# Substitutions in a nanobody against 7-carboxy-7-deazaguanine synthase

Target, bacterial 7-carboxy-7-deazaguanine synthase: MTEIKFILSSRPDYDWAKDVIEKYGLTGKIEVLMSAAFEALAPRDLAEWILADRLNVRVQLQLHKYIWSPDTRGV

Starting nanobody, numbered sequentially along the chain: DVQLVESGGGSVQAGGSLRLSCAASGKTFIILGMGWFRQAPGKEREGVAAGYIGGGRTYYADSVKGRFTVSLDNAENTVYLQMNSLKPEDTALYYCAAFSRAGGGGLREELVHYWGQGTQVTVSS

Co-folded model of the target and the binder:
């Protein structure tokens, strides 16, 4: 097992995940991923929480939306 | 590299009780939670109950709420399922599960990283 993942639906879910990460020192032991649960949490809200708390985790995004926005490259 | 060993299955009359246990062992691993799934003959496997570490939520299928209790011993990597007021409909192969993922409903097979071999529970009327 090379990673663990939190699929978050709400602020309380995020707070629990943050507490678990800190209590067990998970970022020093294994790759930690977070994603927003589909139709339950906006990915922007999750990203803002992570930035505000300076939490050292990776955020999973929908690559198709990122890749298929060519105006961000050419403008 | 992680082994899940179930115990406590068996046969019981309707209205009776059973207690399942499952211990996870192996070299260096991280589990966010543990739980139970079941599969009756001819049916899809369904989530029964799950508990998550660090004071995380417990989750139950609607069909077992009030009758089954899941508890997680984080220090021993062991999950228990106390099954009370058993019904013939509870007859199934019960699988222990260990989760490397957490959230999003809590009882979905996509959260599971390790599975046990299953232990049979049979409830006769």
């Amino acid at each position: 097992m090379t990673e663990i993942k939190f699929i978050l639906s709400s602020r309380p879910d995020y707070d629990w995940a943050k507490d678990v990460i800190e209590k067990y020192g998970l970022t020093g032991k294994i790759e930690v991923l977070m994603s927003a649960a589909f139709e339950a949490l906006a990915p922007r809200d999750l990203a803002e929480w992570i930035l505000a708390d300076r939490l050292n985790v990776r955020v999973q995004l929908q690559l198709h939306k990122y890749i298929w926005s060519p105006d961000t490259r050419g403008v | 590299d992680v082994q899940l060993v179930e115990s406590g299955g068996g046969s019981v009359q309707a209205g009776g009780s059973l207690r399942l246990s499952c211990a996870a062992s192996g070299k260096t691993f991280i589990i966010l939670g543990m739980g139970w799934f079941r599969q009756a003959p001819g049916k899809e496997r369904e989530g029964v109950a799950a508990g998550y570490i660090g004071g995380g939520r417990t989750y139950y299928a609607d069909s077992v709420k009030g009758r089954f209790t899941v508890s997680l011993d984080n220090a021993e990597n062991t999950v228990y399922l106390q099954m009370n007021s058993l019904k013939p409909e509870d007859t199934a192969l019960y699988y222990c599960a260990a989760f490397s993922r957490a959230g999003g409903g809590g009882l979905r097979e996509e959260l599971v990283h390790y599975w046990g071999q299953g232990t049979q529970v049979t409830v006769s009327s």

All structures and effects on binding here are computed predictions, not measurements.

## Step 1

Q: How does changing binder Ala102 to Val, Gly103 to Glu and Gly104 to Leu affect binding?

A: Predicted binding is enhanced, and this variant becomes the template for further substitutions. In CDR3, Val102 keeps alanine's backbone hydrogen bonds with target Lys5 and Ile7 and its contact with target Trp16. Where the glycines only grazed the target, Glu103 rests on its Ile7 and Leu104 covers its Asp13 and Trp16. Binder Ile30 gains target Ile4, while binder Ile53 loses a backbone hydrogen bond to Trp16. The added packing probably helps, but no single substitution can be credited.

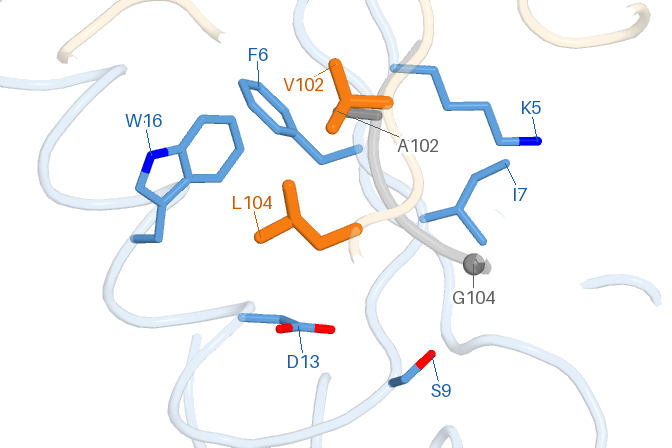
Ala102 to Val and Gly104 to Leu near target Lys5, Ile7, Asp13 and Trp16, with old side chains gray, new ones orange and target residues blue. Only one of the repeated predictions is pictured each time, with dashes for its possible hydrogen bonds; the discussion ignores those that don't recur across predictions.

## Step 2

Q: Does Leu104 to Ile compromise or aid recognition of the target?

A: Predicted recognition is compromised, so Leu104 stays. Isoleucine still meets target Trp16 but loses Asp13. Since the side chains are equal in size, branching nearer the backbone probably fits less well.

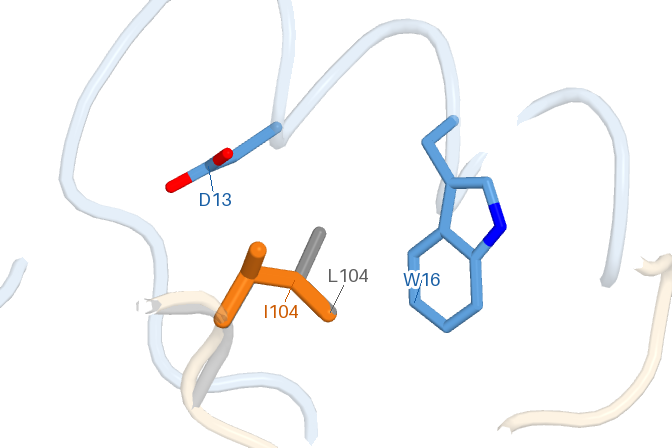
Leu104 to Ile beside target Asp13 and Trp16.

## Step 3

Q: If we introduce Ile31 to Leu, Ile53 to Pro and Val102 to Ala, should the binder improve?

A: No, expect a steep decline; the template stands. The variant cannot be placed reliably on the target. In the template, Ile31 has no stable contact, Ile53 in CDR2 lies against target Tyr24, and Val102 pairs with the target's strand. Proline may distort CDR2, but its effect is not isolated.

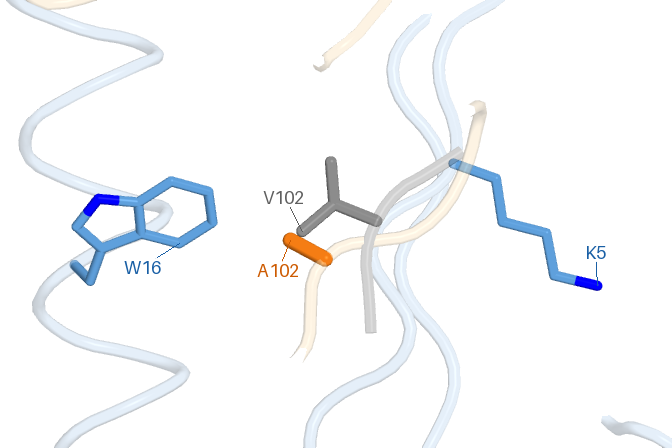
Val102 to Ala near target Lys5 and Trp16.

## Step 4

Q: Claim: changing Tyr52 to Val, Gly54 to Met and Arg57 to Met gives a better binder than the template. Agree or disagree?

A: Disagree; predicted binding is far worse, with no trustworthy pose, and the template stays. These CDR2 substitutions remove Tyr52's ring from target Trp16 and the Arg57 group that bonds to target Asp13 and the Pro12 backbone. They also add bulk where Gly54 skims target Val20, Lys23 and Tyr24. Any of these could contribute.

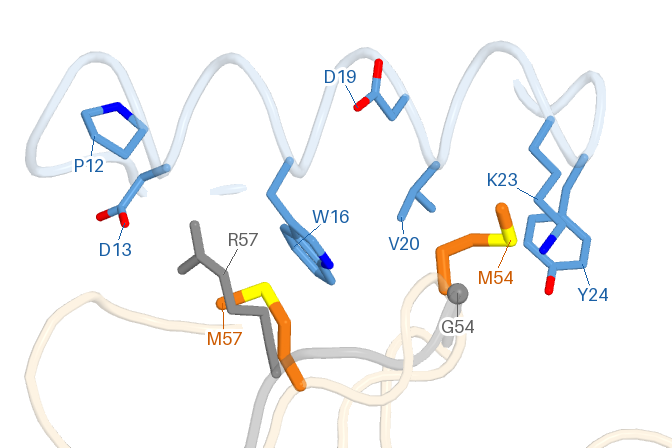
Gly54 to Met and Arg57 to Met, laid onto the template's pose, near target Pro12, Asp13, Trp16, Val20 and Tyr24.

## Step 5

Q: With Tyr52 to Arg, Arg101 to Phe and Tyr114 to Trp, does the nanobody bind more tightly or more loosely?

A: Much more loosely, by prediction, so none is kept. In the template these residues lie against target Trp16, Lys5 and Met1, respectively. The variant's placement is too uncertain to show which change matters.

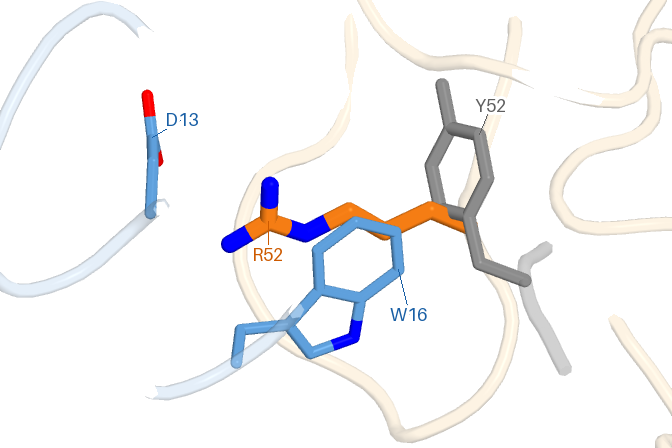
Tyr52 to Arg near target Asp13 and Trp16.

## Step 6

Q: Would passing over Leu104 to Tyr mean missing a better binder?

A: No, drop it; predicted binding declines sharply. Tyrosine retains target Asp13 but loses Trp16, although binder Val102 gains target Phe6. Taken with the isoleucine result, this suggests that leucine's shape suits spanning Asp13 and Trp16.

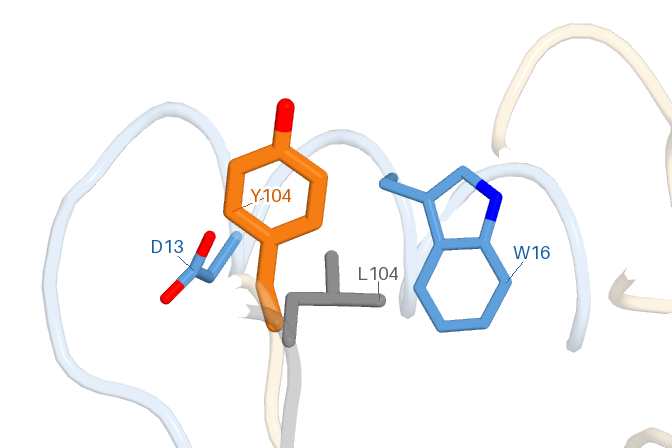
Leu104 to Tyr beside target Asp13 and Trp16.

## Step 7

Q: What is the binding consequence of Glu103 to Ile?

A: Predicted binding is greatly reduced, and Glu103 stays. Either side chain rests on target Ile7, so the contacts do not explain the drop. The loop may prefer a flexible, polar residue here.

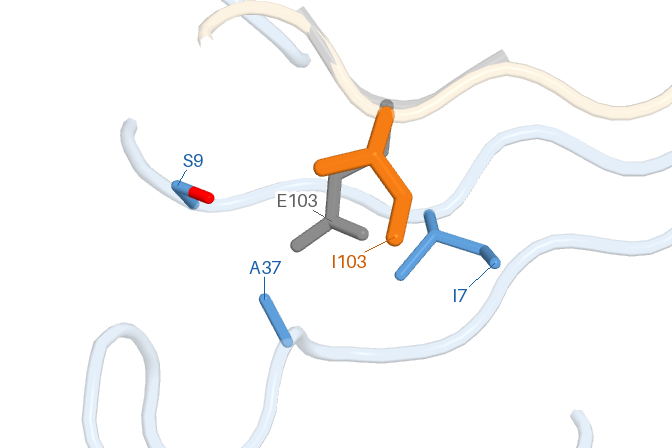
Glu103 to Ile near target Ile7, Ser9 and Ala37.

## Step 8

Q: Does Arg57 to Lys compromise or aid recognition of the target?

A: Neither; modelled recognition is about the same, and the template keeps arginine. Lysine stays against target Trp16 but gives up the salt bridge to target Asp13 and the hydrogen bond to the Pro12 backbone. Those polar links therefore seem dispensable here.

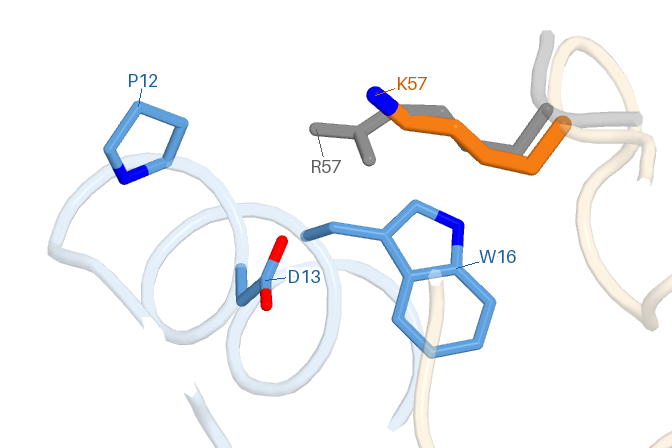
Arg57 to Lys near target Pro12, Asp13 and Trp16.

## Step 9

Q: If we introduce Leu111 to Ile, should the binder improve?

A: No, expect a decline, so Leu111 remains. This CDR3 leucine brushes target Ile7, whereas isoleucine makes no lasting contact. So small a loss explains little; altered branching might also disturb the loop.

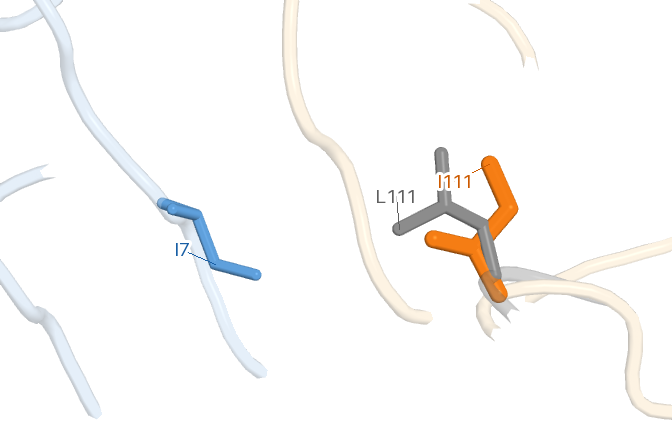
Leu111 to Ile near target Ile7.

## Step 10

Q: Claim: His113 to Ala gives a better binder than the template. Agree or disagree?

A: Agree; it is predicted to bind better and becomes the template. His113 in CDR3 leans on target Met1, which alanine hardly reaches. Binder Gly54 gains a backbone hydrogen bond to target Tyr24, while binder Ile30 loses target Leu26. A smaller side chain may let the nanobody settle more favorably.

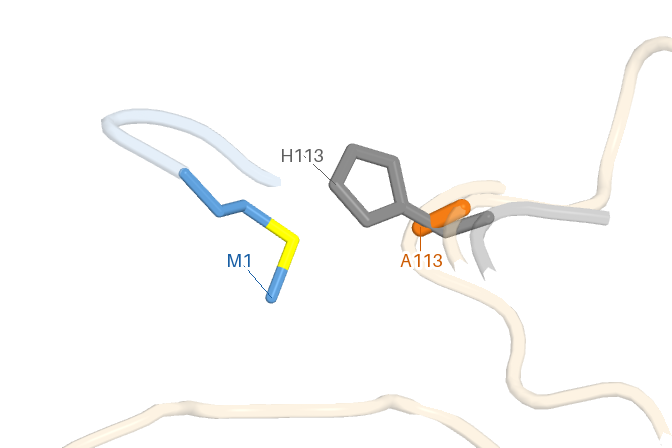
His113 to Ala beside target Met1.

## Step 11

Q: With Ile53 to Thr, does the nanobody bind more tightly or more loosely?

A: More loosely, by prediction, so Ile53 stays. Isoleucine nestles against Val20 and Tyr24 on the target's helix, which the smaller, polar threonine only skims. The binder also loses Gly54's hydrogen bond to target Tyr24, Arg57's salt bridge to target Asp13 and Ile30's contact with target Lys29. Hydrophobic packing here probably steadies neighboring interactions.

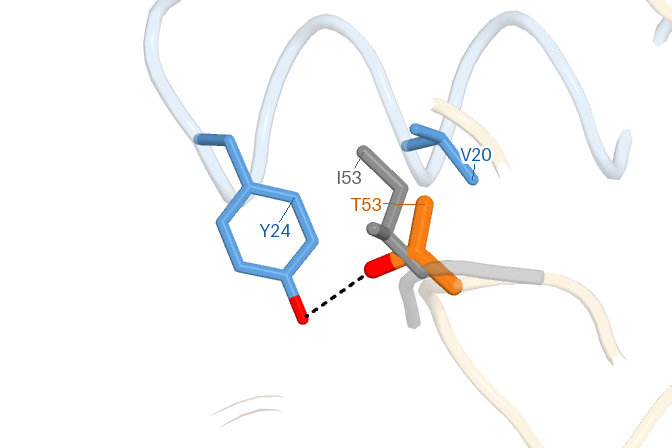
Ile53 to Thr beside target Val20 and Tyr24.

## Step 12

Q: Would passing over the combination of Phe29 to Tyr, Leu32 to Ala and Ile53 to Arg mean missing a better binder?

A: No, drop it; computed binding falls steeply. In CDR1, Tyr29 makes only glancing contact, and Ala32 keeps target Ile4 but loses Phe6. Arg53 keeps target Tyr24 but loses Val20. Other contacts shift, including a new backbone hydrogen bond from binder Gly55 to target Trp16. Lost hydrophobic packing is a plausible cause, though the substitutions cannot be separated.

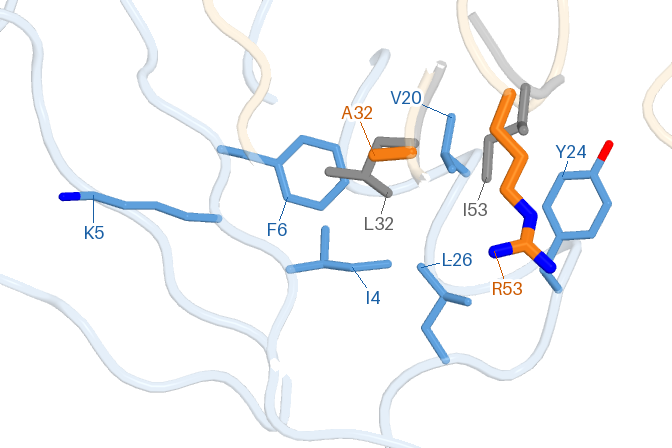
Ile53 to Arg and Leu32 to Ala near target Ile4, Phe6, Val20 and Tyr24.

## Step 13

Q: What is the binding consequence of Val102 to Thr?

A: Predicted binding is greatly reduced, with no dependable pose, so Val102 stays. Valine sits against target Trp16 while its backbone pairs with target Lys5 and Ile7. Threonine has a similar shape but swaps a methyl for a hydroxyl, which is probably costly to bury here.

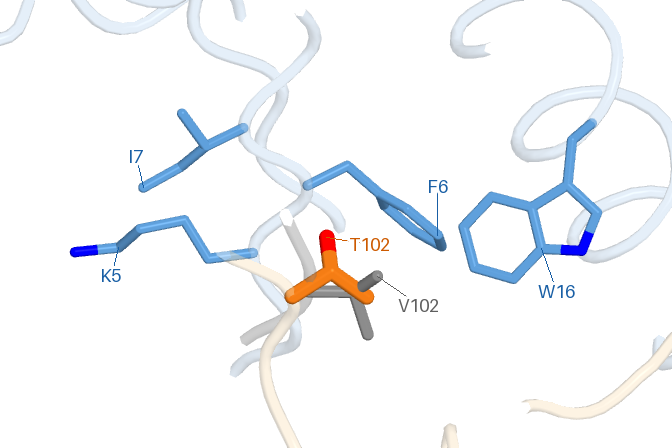
Val102 to Thr near target Lys5, Phe6, Ile7 and Trp16.

## Step 14

Q: Does binder Ile30 to Val compromise or aid recognition of the target?

A: Neither; predicted recognition is essentially unaffected, and the template is unchanged. The shorter CDR1 residue still meets the target's own Ile30 but loses its Lys29, while binder Tyr114 picks up target Met1. This position seems to tolerate a little trimming.

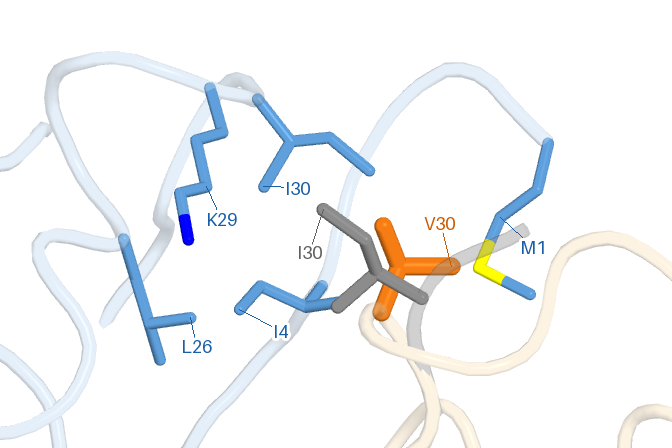
Binder Ile30 to Val near target Ile4, Leu26, Lys29 and Ile30.

## Step 15

Q: If we introduce Phe99 to Gln, should the binder improve?

A: No, expect no meaningful change; Phe99 stays. Neither residue at this CDR3 position holds a contact with the target, which may explain the tolerance. Binder Ile30 regains target Leu26, and binder Gly54 loses its hydrogen bond to target Tyr24.

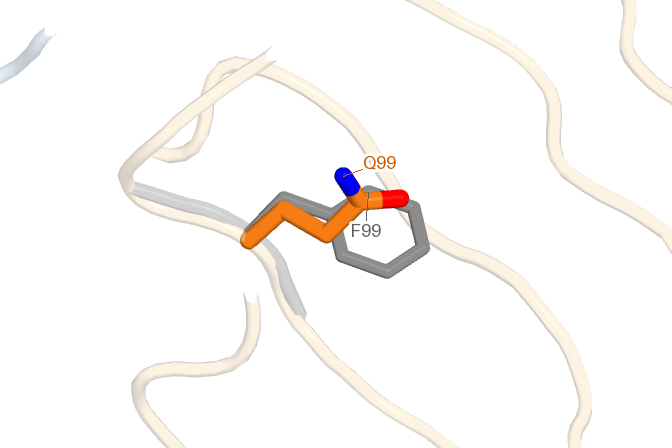
Phe99 to Gln, with no target residue close enough to draw.

## Step 16

Q: Claim: changing Leu32 to Phe, Ser100 to Gln and Leu104 to Trp gives a better binder than the template. Agree or disagree?

A: Disagree; predicted binding is far worse, no convincing complex emerges, and the template stands. Leu32 normally meets target Ile4 and Phe6, Ser100 pairs with the backbone of target Lys5, and Leu104 covers target Asp13 and Trp16. Every replacement is larger, so crowding is plausible, though none can be singled out.

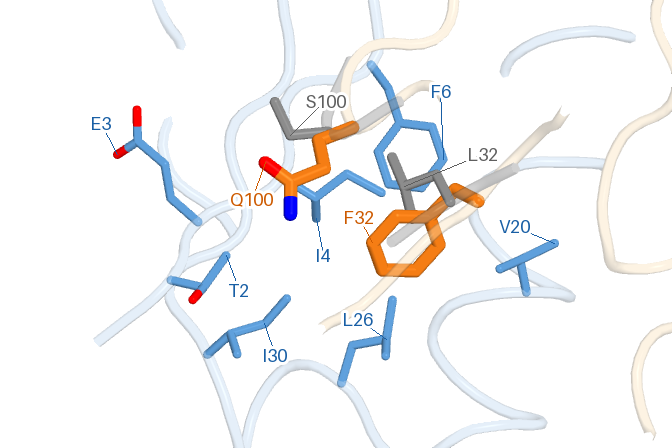
Leu32 to Phe and Ser100 to Gln near target Glu3, Ile4 and Phe6.

## Step 17

Q: With Gly33 to Ala, does the nanobody bind more tightly or more loosely?

A: Neither; it is predicted to bind about as well, and Gly33 stays. This CDR1 position has no persistent target contact in either form. Binder Ile30 gains target Leu26 and binder Val102 gains target Phe6, but binder Arg108 approaches the likewise positive target Lys65. These shifts may offset one another.

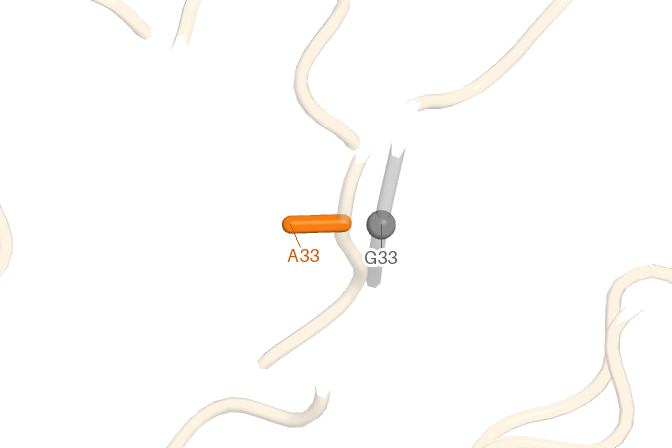
Gly33 to Ala, with no target residue close enough to draw.

## What this target wants from a binder

The best design overall is the template from step 10: DVQLVESGGGSVQAGGSLRLSCAASGKTFIILGMGWFRQAPGKEREGVAAGYIGGGRTYYADSVKGRFTVSLDNAENTVYLQMNSLKPEDTALYYCAAFSRVELGGLREELVAYWGQGTQVTVSS

It carries Ala102 to Val, Gly103 to Glu, Gly104 to Leu and His113 to Ala. It is predicted to bind far better than the starting nanobody, with a confidently modelled interface.

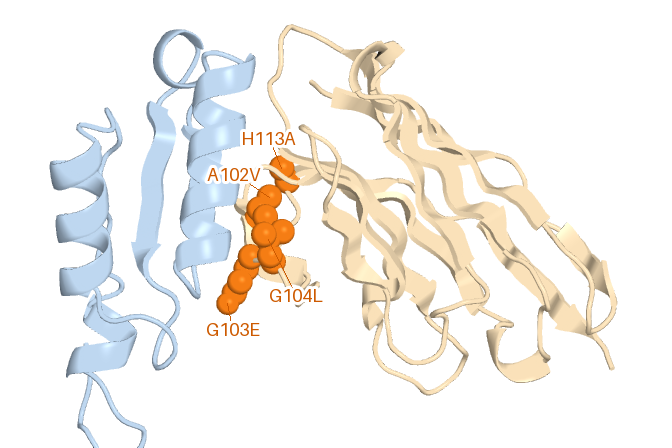
The final complex, with the target pale blue, the binder pale orange and side chains that differ from the start as orange spheres.

The predictions favor a CDR3 whose backbone at Ser100 and Val102 pairs with the target strand carrying Lys5 and Ile7. They prefer nonpolar valine at 102, glutamate over isoleucine at 103, leucine at 104 to span target Asp13 and Trp16, leucine at 111 and a small residue at 113.

Elsewhere, the favored design sets hydrophobic Ile53 against target Val20 and Tyr24, and a long, basic residue at 57 against target Trp16. It also keeps Tyr52 on Trp16 and Leu32 on target Ile4 and Phe6, although neither binder residue is varied alone. Binder positions 30, 33 and 99 tolerate the substitutions tried.

The predictions argue against polar threonine at 53 or 102, isoleucine at 103, 104 or 111, tyrosine at 104, and enlarging positions 32, 100 and 104 together.